Student: The target is a helix-turn-helix transcriptional regulator from Streptomyces.

Target sequence: MTTPAAPPADGLDRVAPRLRDMRRSRGLTLEAAAQRAGLSPAHLSRLETGHRQPSLPMLLALARIYGTTVGEVLGELPPEEQPVIRGGRTAPMNADGWTYHQVGASGRAMQALRVVVPYGAQGDLVRVHPGEEWLYVLSGRLRLALGDTVHEMGPGDSAHFDSLTPHRIAAAGPEGAELLFMHTLLQSPDLHPHV

Starting nanobody, numbered sequentially like the target: EVQLVESGGGLVQAGGSLRLSCAASGFTVSNNAMTWYRQAPGKEREWVAAILASGTTNYADSVKGRFTISRDNSKNTVYLQMNSLKPEDTAVYYCNVFLRNRGGKFEDYWGQGTQVTVSS

Structure prediction before any mutation:
């Protein structure tokens, strides 16, 4: 199931400042955190400055004390602990002129994005995956290709389709398009239909 | 019932500035992508700038860095600030919105346009 999506080779370099920030954000002194972790304050200081690398047991102990996970300490996933995600708290992800805002919790079966599609950019070739896709146009004009059929869409229109259907989206007008996009993150056994 | 009224055009020397306004009624500006186009004599209407419902803005390459689209939601009005104007910016400027009509089909709505003339 999970190949550890190992952080980049330099992930451990980012651990030290992350540990310090987590300690400070919980209002813990170096002395208090070190005592709870079974470490000397000098040892914890070296971990927070990068002069010493933490062992896995040490990461587990610190993660427990700071109320987090080893994955979050290593920078693998942002913490998504609340059911309400406030707008403006997530950084947009930009790729090839497109802007993506995650608007759903990571690691859930349903993934949700707010997407801004610029006019004139080539739409990404969409790789087929098991699951379902749903999208809803917030503003602008969208062209949706499903298999060999092209659909023109505007604000308030939605589409719901099987992810295995080849699909591609593009802005249909020079203003671009803004949409909500949801898809299931499923490991479906039915990629290979029975019989 | 949808109405767009442009204003703020005029005659200006090259290097000058103008601010165009588009007062909208019959729909809410902040819920829609609002767009400026322009049409020079003998040429096809061309896109200039857009502001999406989110506030995201996009510009034609010919105006990037010189023009700024904005809106005032309390006045239901869209603006186009045009700086460093060039003679090739001379055109009638139109405000546009793409909305569903009474028959359920999407339709472009246009204002009457406002003339911008940039002298050398």
């Amino acid at each position: 199931m999970t190949t550890p999506a190992a952080p980049p080779a330099d992930g451990l370099d980012r651990v030290a400042p992350r540990l310090r920030d987590m300690r400070r954000s919980r209002g813990l002194t170096l002395e208090a955190a070190a005592q709870r972790a079974g470490l000397s304050p000098a040892h914890l200081s070296r971990l927070e400055t990068g002069h010493r690398q933490p062992s896995l047991p040490m990461l587990l102990a610190l993660a427990r004390i700071y109320g987090t996970t080893v994955g979050e300490v290593l920078g693998e996933l942002p913490p998504e602990e609340q059911p309400v995600i406030r707008g403006g708290r997530t950084a947009p992800m930009n790729a090839d002129g497109w802007t993506y805002h995650q608007v759903g919790a990571s690691g859930r079966a349903m993934q949700a994005l707010r997407v801004v599609v610029p006019y004139g950019a080539q739409g990404d070739l969409v790789r087929v995956h098991p699951g379902e896709e749903w999208l809803y146009v917030l503003s602008g004009r969208l062209r949706l290709a499903l298999g060999d059929t092209v659909h023109e869409m505007g604000p308030g229109d939605s589409a719901h389709f099987d992810s295995l259907t080849p699909h591609r989206i593009a802005a249909a007008g020079p203003e671009g398009a803004e949409l909500l996009f949801m898809h299931t993150l499923l490991q479906s056994p039915d990629l290979h239909p029975h019989v | 019932e949808v109405q767009l009224v442009e204003s703020g055009g005029g005659l200006v020397q090259a290097g000058g500035s103008l601010r165009l306004s588009c007062a909208a009624s019959g729909f809410t500006v902040s819920n829609n992508a609002m767009t400026w186009y322009r049409q020079a004599p003998g040429k096809e209407r061309e896109w200039v700038a857009a502001i999406l419902a989110s506030g995201t803005t996009n510009y034609a390459d010919s105006v990037k860095g010189r023009f700024t689209i904005s809106r005032d939601n309390s006045k239901n009005t869209v603006y186009l600030q045009m700086n460093s104007l060039k003679p090739e910016d001379t055109a009638v400027y139109y405000c546009n919105v793409f909305l569903r009509n009474r028959g359920g089909k999407f339709e472009d709505y246009w204002g009457q346009g406002t003339q911008v003339t940039v002298s050398s």

Tutor: Every structure and effect on binding here comes from computational prediction, and none is a measured result.

Student: The binder's F98, in CDR3, rests against the target's R141. How does the F98L variant compare with the starting design in affinity?

Tutor: It is predicted to fall short. No reliable binding pose emerges, so there are no new contacts to read. An aromatic ring can lie flat against arginine's charged group, and leucine may be a poor substitute for that face.

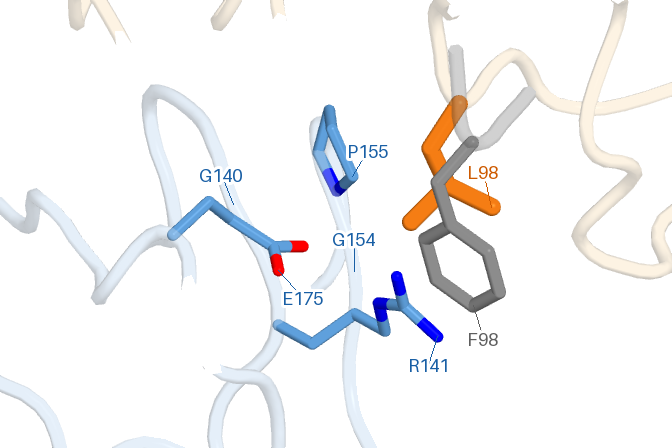
F98L is shown near target R141 and P155, with the old side chain gray, the new one orange and target residues blue. Here and below, any dashes link polar atoms that lie close in one sampled model; a bond that most other predictions lack is treated as absent in the text.

Student: If F98S replaced that same ring beside target R141, would the complex be more or less stable?

Tutor: Less stable, in the prediction, with the binder's placement uncertain. Serine is small and polar, so it probably leaves bare the surface that the ring covers.

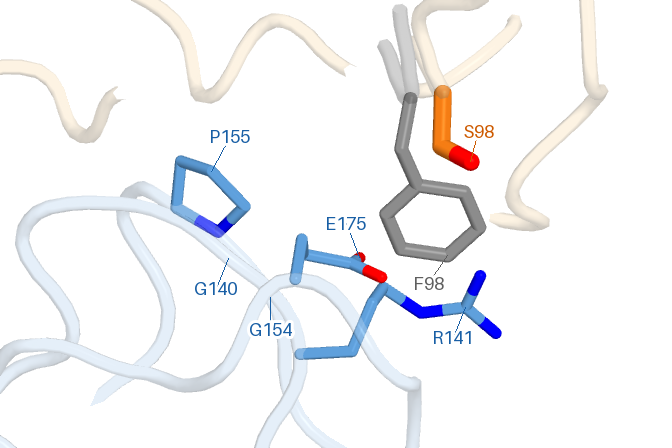
F98S is shown with target R141, P155 and E175.

Student: In CDR2, the binder's S54 hydrogen-bonds to target E178, through both backbone and side chain. Does S54T hurt binding?

Tutor: Yes, it is expected to hurt, and the binder finds no convincing pose. Threonine keeps the hydroxyl but adds a methyl group close to the backbone, which may crowd the approach to this target strand.

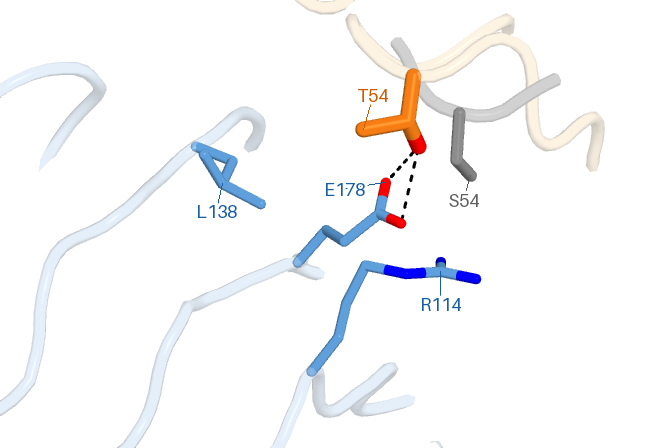
S54T is shown with target R114, L138 and E178.

Student: The binder's L52, also in CDR2, only grazes target V116, S139, E175, G176 and E178. Does L52V tend to improve or spoil binding?

Tutor: It tends to spoil predicted binding, leaving the arrangement of the complex unclear. Such light contacts explain little, though shorter, branched valine might fill this space less well.

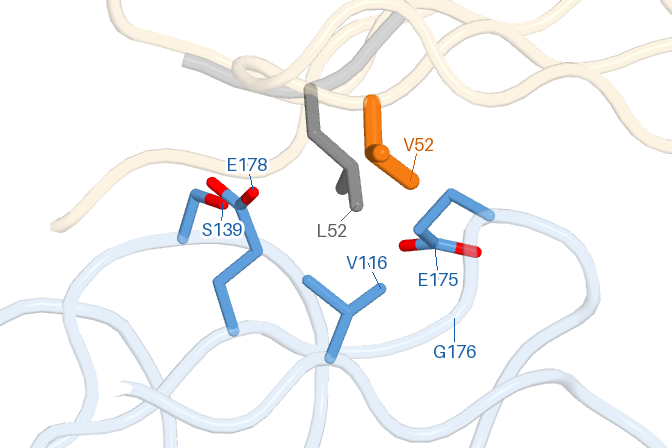
L52V is shown among target V116, S139, E175, G176 and E178.

Student: Say whether F98D, which puts an acid where the binder's ring meets target R141, raises binding.

Tutor: It doesn't; it lowers computed binding, and no trustworthy pose results. Opposite charges might seem a natural match, but leucine, serine and aspartate all lose to phenylalanine. I infer that the broad ring matters more here than charge.

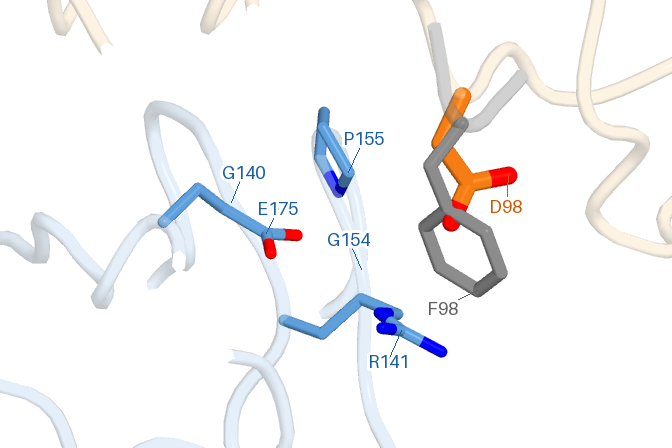
F98D is shown with target G140, R141 and E175.

Student: The binder's F106, in CDR3, lies against target G154, P155 and D157. How does F106K compare with the starting design?

Tutor: Its predicted affinity matches closely. Lysine keeps the contact with G154 and forms a salt bridge with D157, but no longer packs on P155. Elsewhere, binder F98 picks up P155, while framework residue Y37 loses target P174. These gains and losses may cancel, and the starting design remains the template.

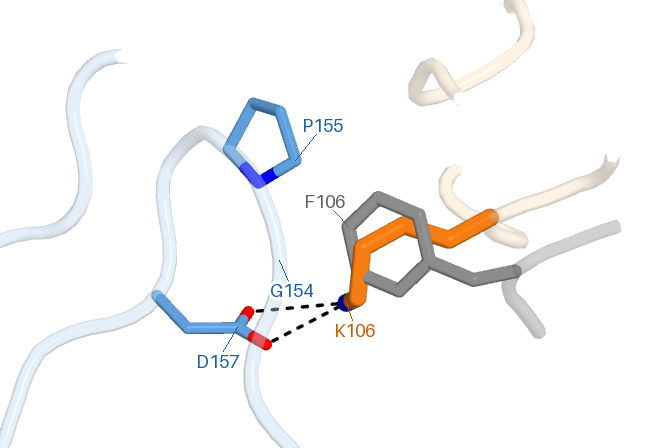
F106K is shown with target G154, P155 and D157.

Student: If F106L replaced that ring over target G154, P155 and D157, would the complex be more or less stable?

Tutor: More stable, as modelled, so F106L enters the template. Leucine packs only on G154, and binder F98 again gains P155. Lysine allows that contact too, so it is unlikely to be the whole reason. A compact nonpolar side chain may suit this loop without the cost of shedding water from a charge.

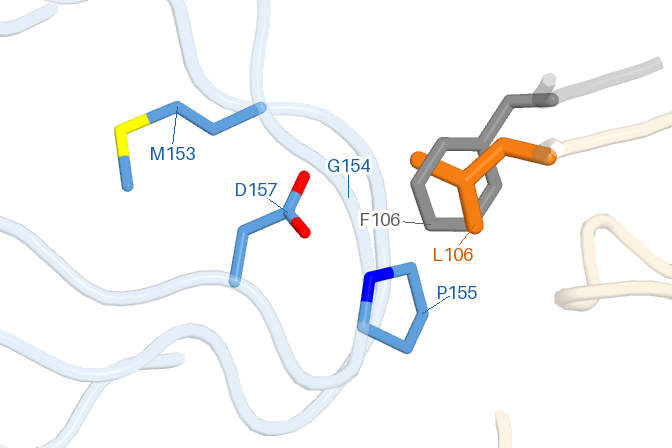
F106L is shown with target M153, G154, P155 and D157.

Student: The binder's N58, in CDR2, just brushes target E175. Does N58S hurt binding?

Tutor: No, it is predicted to help, and the template now carries F106L and N58S. Serine lightly touches target P174 and E175, while binder A33 loses its packing on E175. The contacts offer no clear explanation, although a smaller residue might let this loop settle more comfortably.

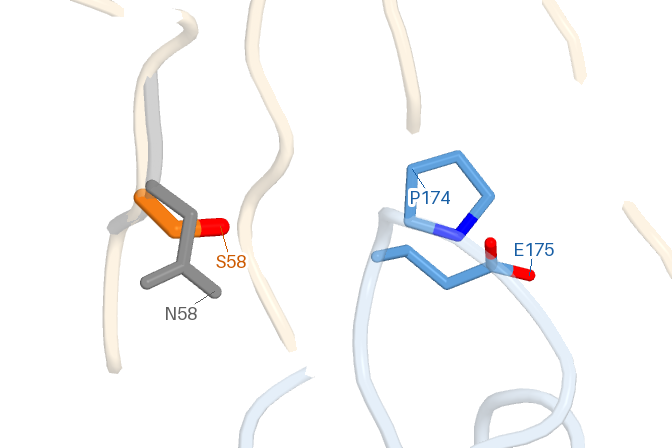
N58S is shown beside target P174 and E175.

Student: In CDR1, the binder's T35 makes only faint contact with target E175. Does T35Q tend to improve or spoil binding?

Tutor: It seems to do neither in the prediction, so the template keeps threonine. Glutamine reaches far enough to pack against E175, but perhaps the cost of holding a flexible polar side chain still offsets that contact.

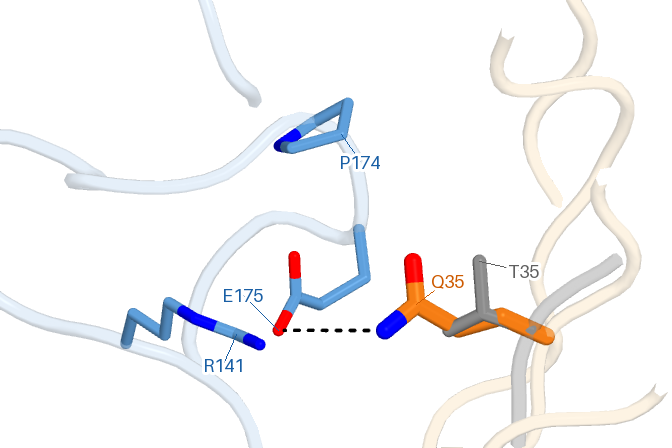
T35Q is shown with target R141, P174 and E175.

Student: In the template, CDR2 residue A53 lightly touches target S139 and E178. Say whether A53T raises binding.

Tutor: It doesn't; it lowers expected binding. That is despite threonine hydrogen-bonding to E178 through backbone and side chain, so the contacts don't account for the loss. Possibly the extra bulk strains the loop, or the new bonds merely replace bonds to water.

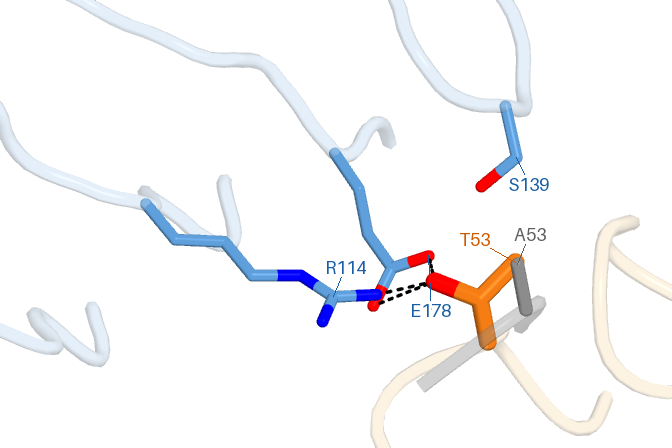
A53T is shown with target R114, S139 and E178.

Student: The binder's S54 hydrogen-bonds to target E178, and its F98 now packs on target R141 and P155. How does a variant with both S54E and F98I compare with the template?

Tutor: It falls far short in predicted affinity, with no dependable pose. Glutamate could repel E178, and isoleucine removes the ring, as the earlier mutations at 98 do. Either could be responsible, and this variant cannot separate them.

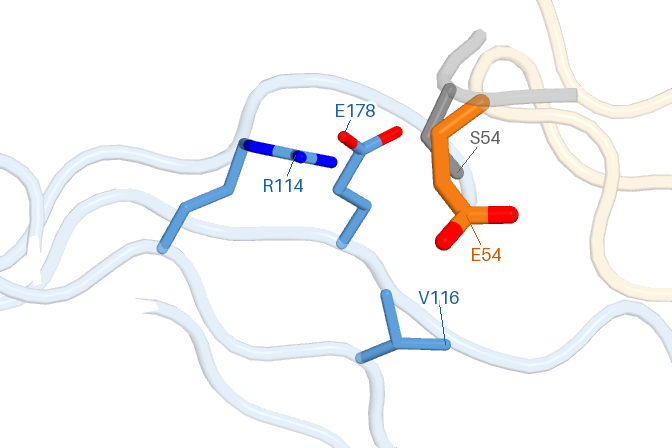
S54E is shown with target R114, V116 and E178.

Student: If S54R and S58T went in together, changing the binder's link to target E178 and its light touch on target P174 and E175, would the complex be more or less stable?

Tutor: Much less stable, by the prediction. Arginine packs against E178 and target R114, but loses the hydrogen bonds and brings its positive charge close to that of R114. T58 touches the same residues as serine, just as lightly. That makes arginine the likelier culprit, though neither mutation is tested alone.

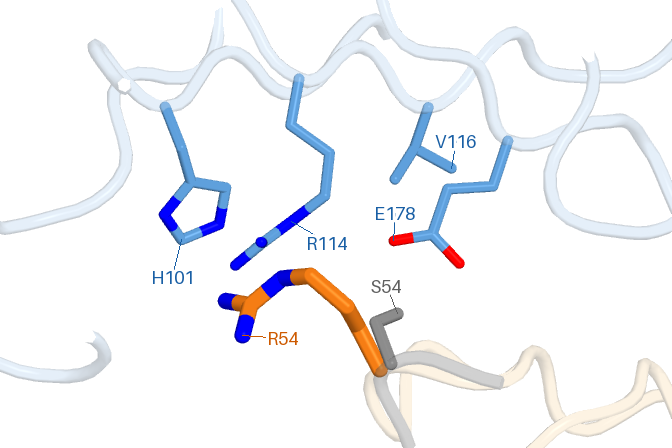
S54R is shown with target H101, R114, V116 and E178.

Student: Binder A53 skims target S139 and E178, and binder S58 skims target P174 and E175. Does A53K with S58L hurt binding?

Tutor: Yes, the computed loss is large, and the binder cannot be placed with confidence. Both mutations enlarge small CDR2 residues, so crowding is plausible, but the blame cannot be assigned to either one.

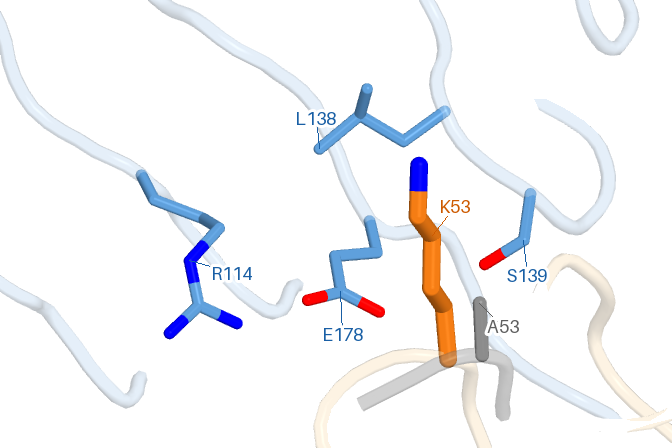
A53K is shown with target R114, L138, S139 and E178.

Student: Take S54G with F98Y, where the binder's serine hydrogen-bonds to target E178 and its phenylalanine covers target R141 and P155. Does the pair tend to improve or spoil binding?

Tutor: It tends to improve predicted binding, and both join F106L and N58S in the template. Glycine keeps the backbone hydrogen bond to E178, so the serine hydroxyl appears dispensable. Tyrosine keeps the ring against R141 and P155. The pair fits a preference for little bulk at 54 and an aromatic face at 98, but neither mutation can take the credit alone.

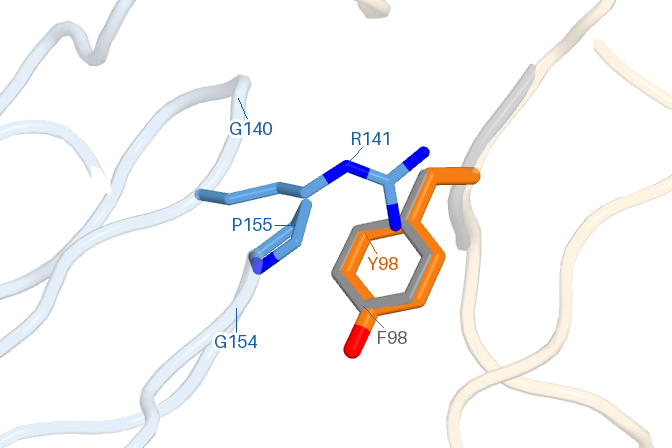
F98Y is shown with target G140, R141, G154 and P155.

Student: The binder's D108, in CDR3, forms a salt bridge with target R141. Say whether D108Y raises binding.

Tutor: It doesn't; modelled binding drops. Tyrosine hydrogen-bonds to R141 and packs against it, but the charge pairing is gone. With binder Y98 already supplying a ring, the arginine is probably better served by an acid at 108.

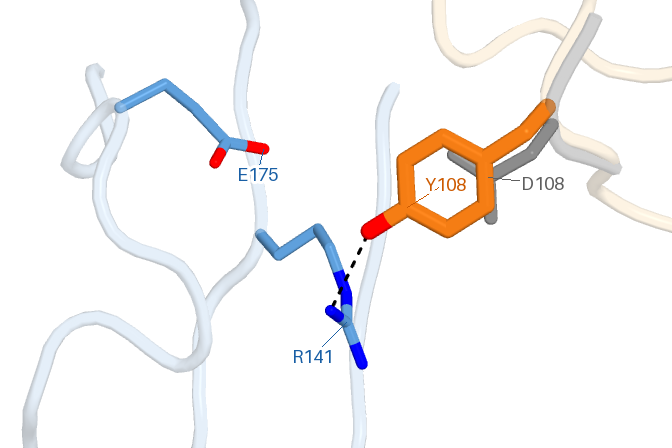
D108Y is shown with target R141 and E175.

Student: In CDR1, binder N31 has only a glancing contact with target L138, as binder T35 does with target E175. How does N31S with T35N compare with the template?

Tutor: It matches closely in predicted affinity, and the template is unchanged. Both new residues keep the same marginal contacts. These positions seem to tolerate modest polar swaps, though opposing effects could be hidden in the pair.

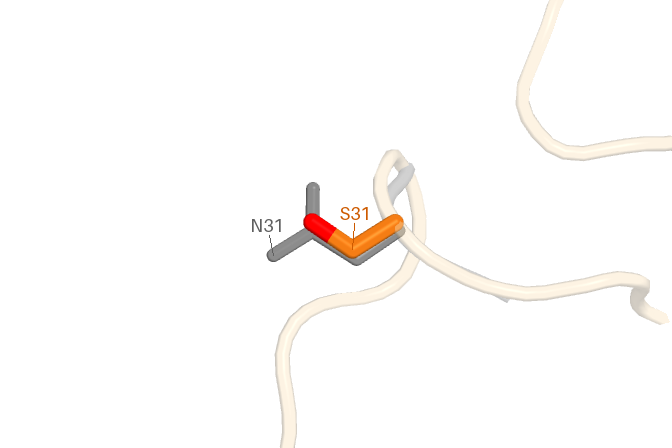
N31S is shown with no target residue close enough to be drawn.

Student: The binder's A33, in CDR1, is in light contact with target S139, G140 and E175. If A33Y went in, would the complex be more or less stable?

Tutor: It is predicted to be far less stable, and no credible pose remains. Even alanine's methyl group reaches the target here, so a tyrosine ring probably has no room.

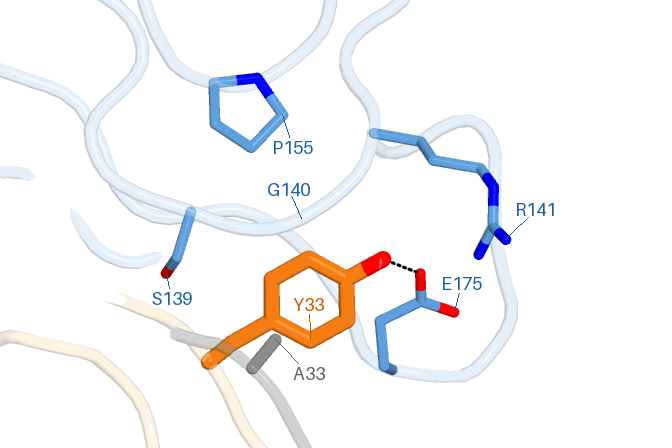
A33Y is shown with target S139, G140, R141, P155 and E175.

Student: Which design comes out best overall?

Tutor: The template with S54G, N58S, F98Y and F106L. It is predicted to bind far better than the starting design, although confidence in its modelled interface is only moderate.

Final sequence: EVQLVESGGGLVQAGGSLRLSCAASGFTVSNNAMTWYRQAPGKEREWVAAILAGGTTSYADSVKGRFTISRDNSKNTVYLQMNSLKPEDTAVYYCNVYLRNRGGKLEDYWGQGTQVTVSS

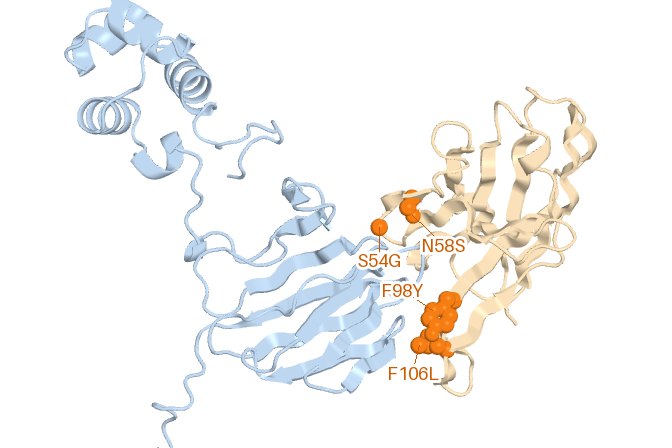
The whole final complex is shown with the target pale blue, the binder pale orange and the side chains that differ from the start as orange spheres.

Student: What does this target want from a binder?

Tutor: The predictions favor a CDR3 that meets target R141 with an aromatic ring at 98, which also covers target P155, and an acid at 108. Binder R100 forms a salt bridge with target D157 and a hydrogen bond to the backbone of P155, though it is never varied. At 106, leucine against target G154 does better than phenylalanine or lysine.

In CDR2, they favor small residues at 53, 54 and 58, with the backbones of A53 and G54 hydrogen-bonding to target S139 and E178 respectively. Binder L52 is preferred to valine and packs on target E175. The remaining packing comes from untested binder positions: A50 on target E175, T56 on target V116, and framework W47 on target P174.

They argue against losing the ring at 98 or the charge at 108, and against adding bulk at 33, 53 or 54. Charged residues at 53 and 54 also look risky, though they appear only in paired mutations. An extra hydrogen bond or salt bridge does not by itself improve predicted binding, and a close fit seems to matter more.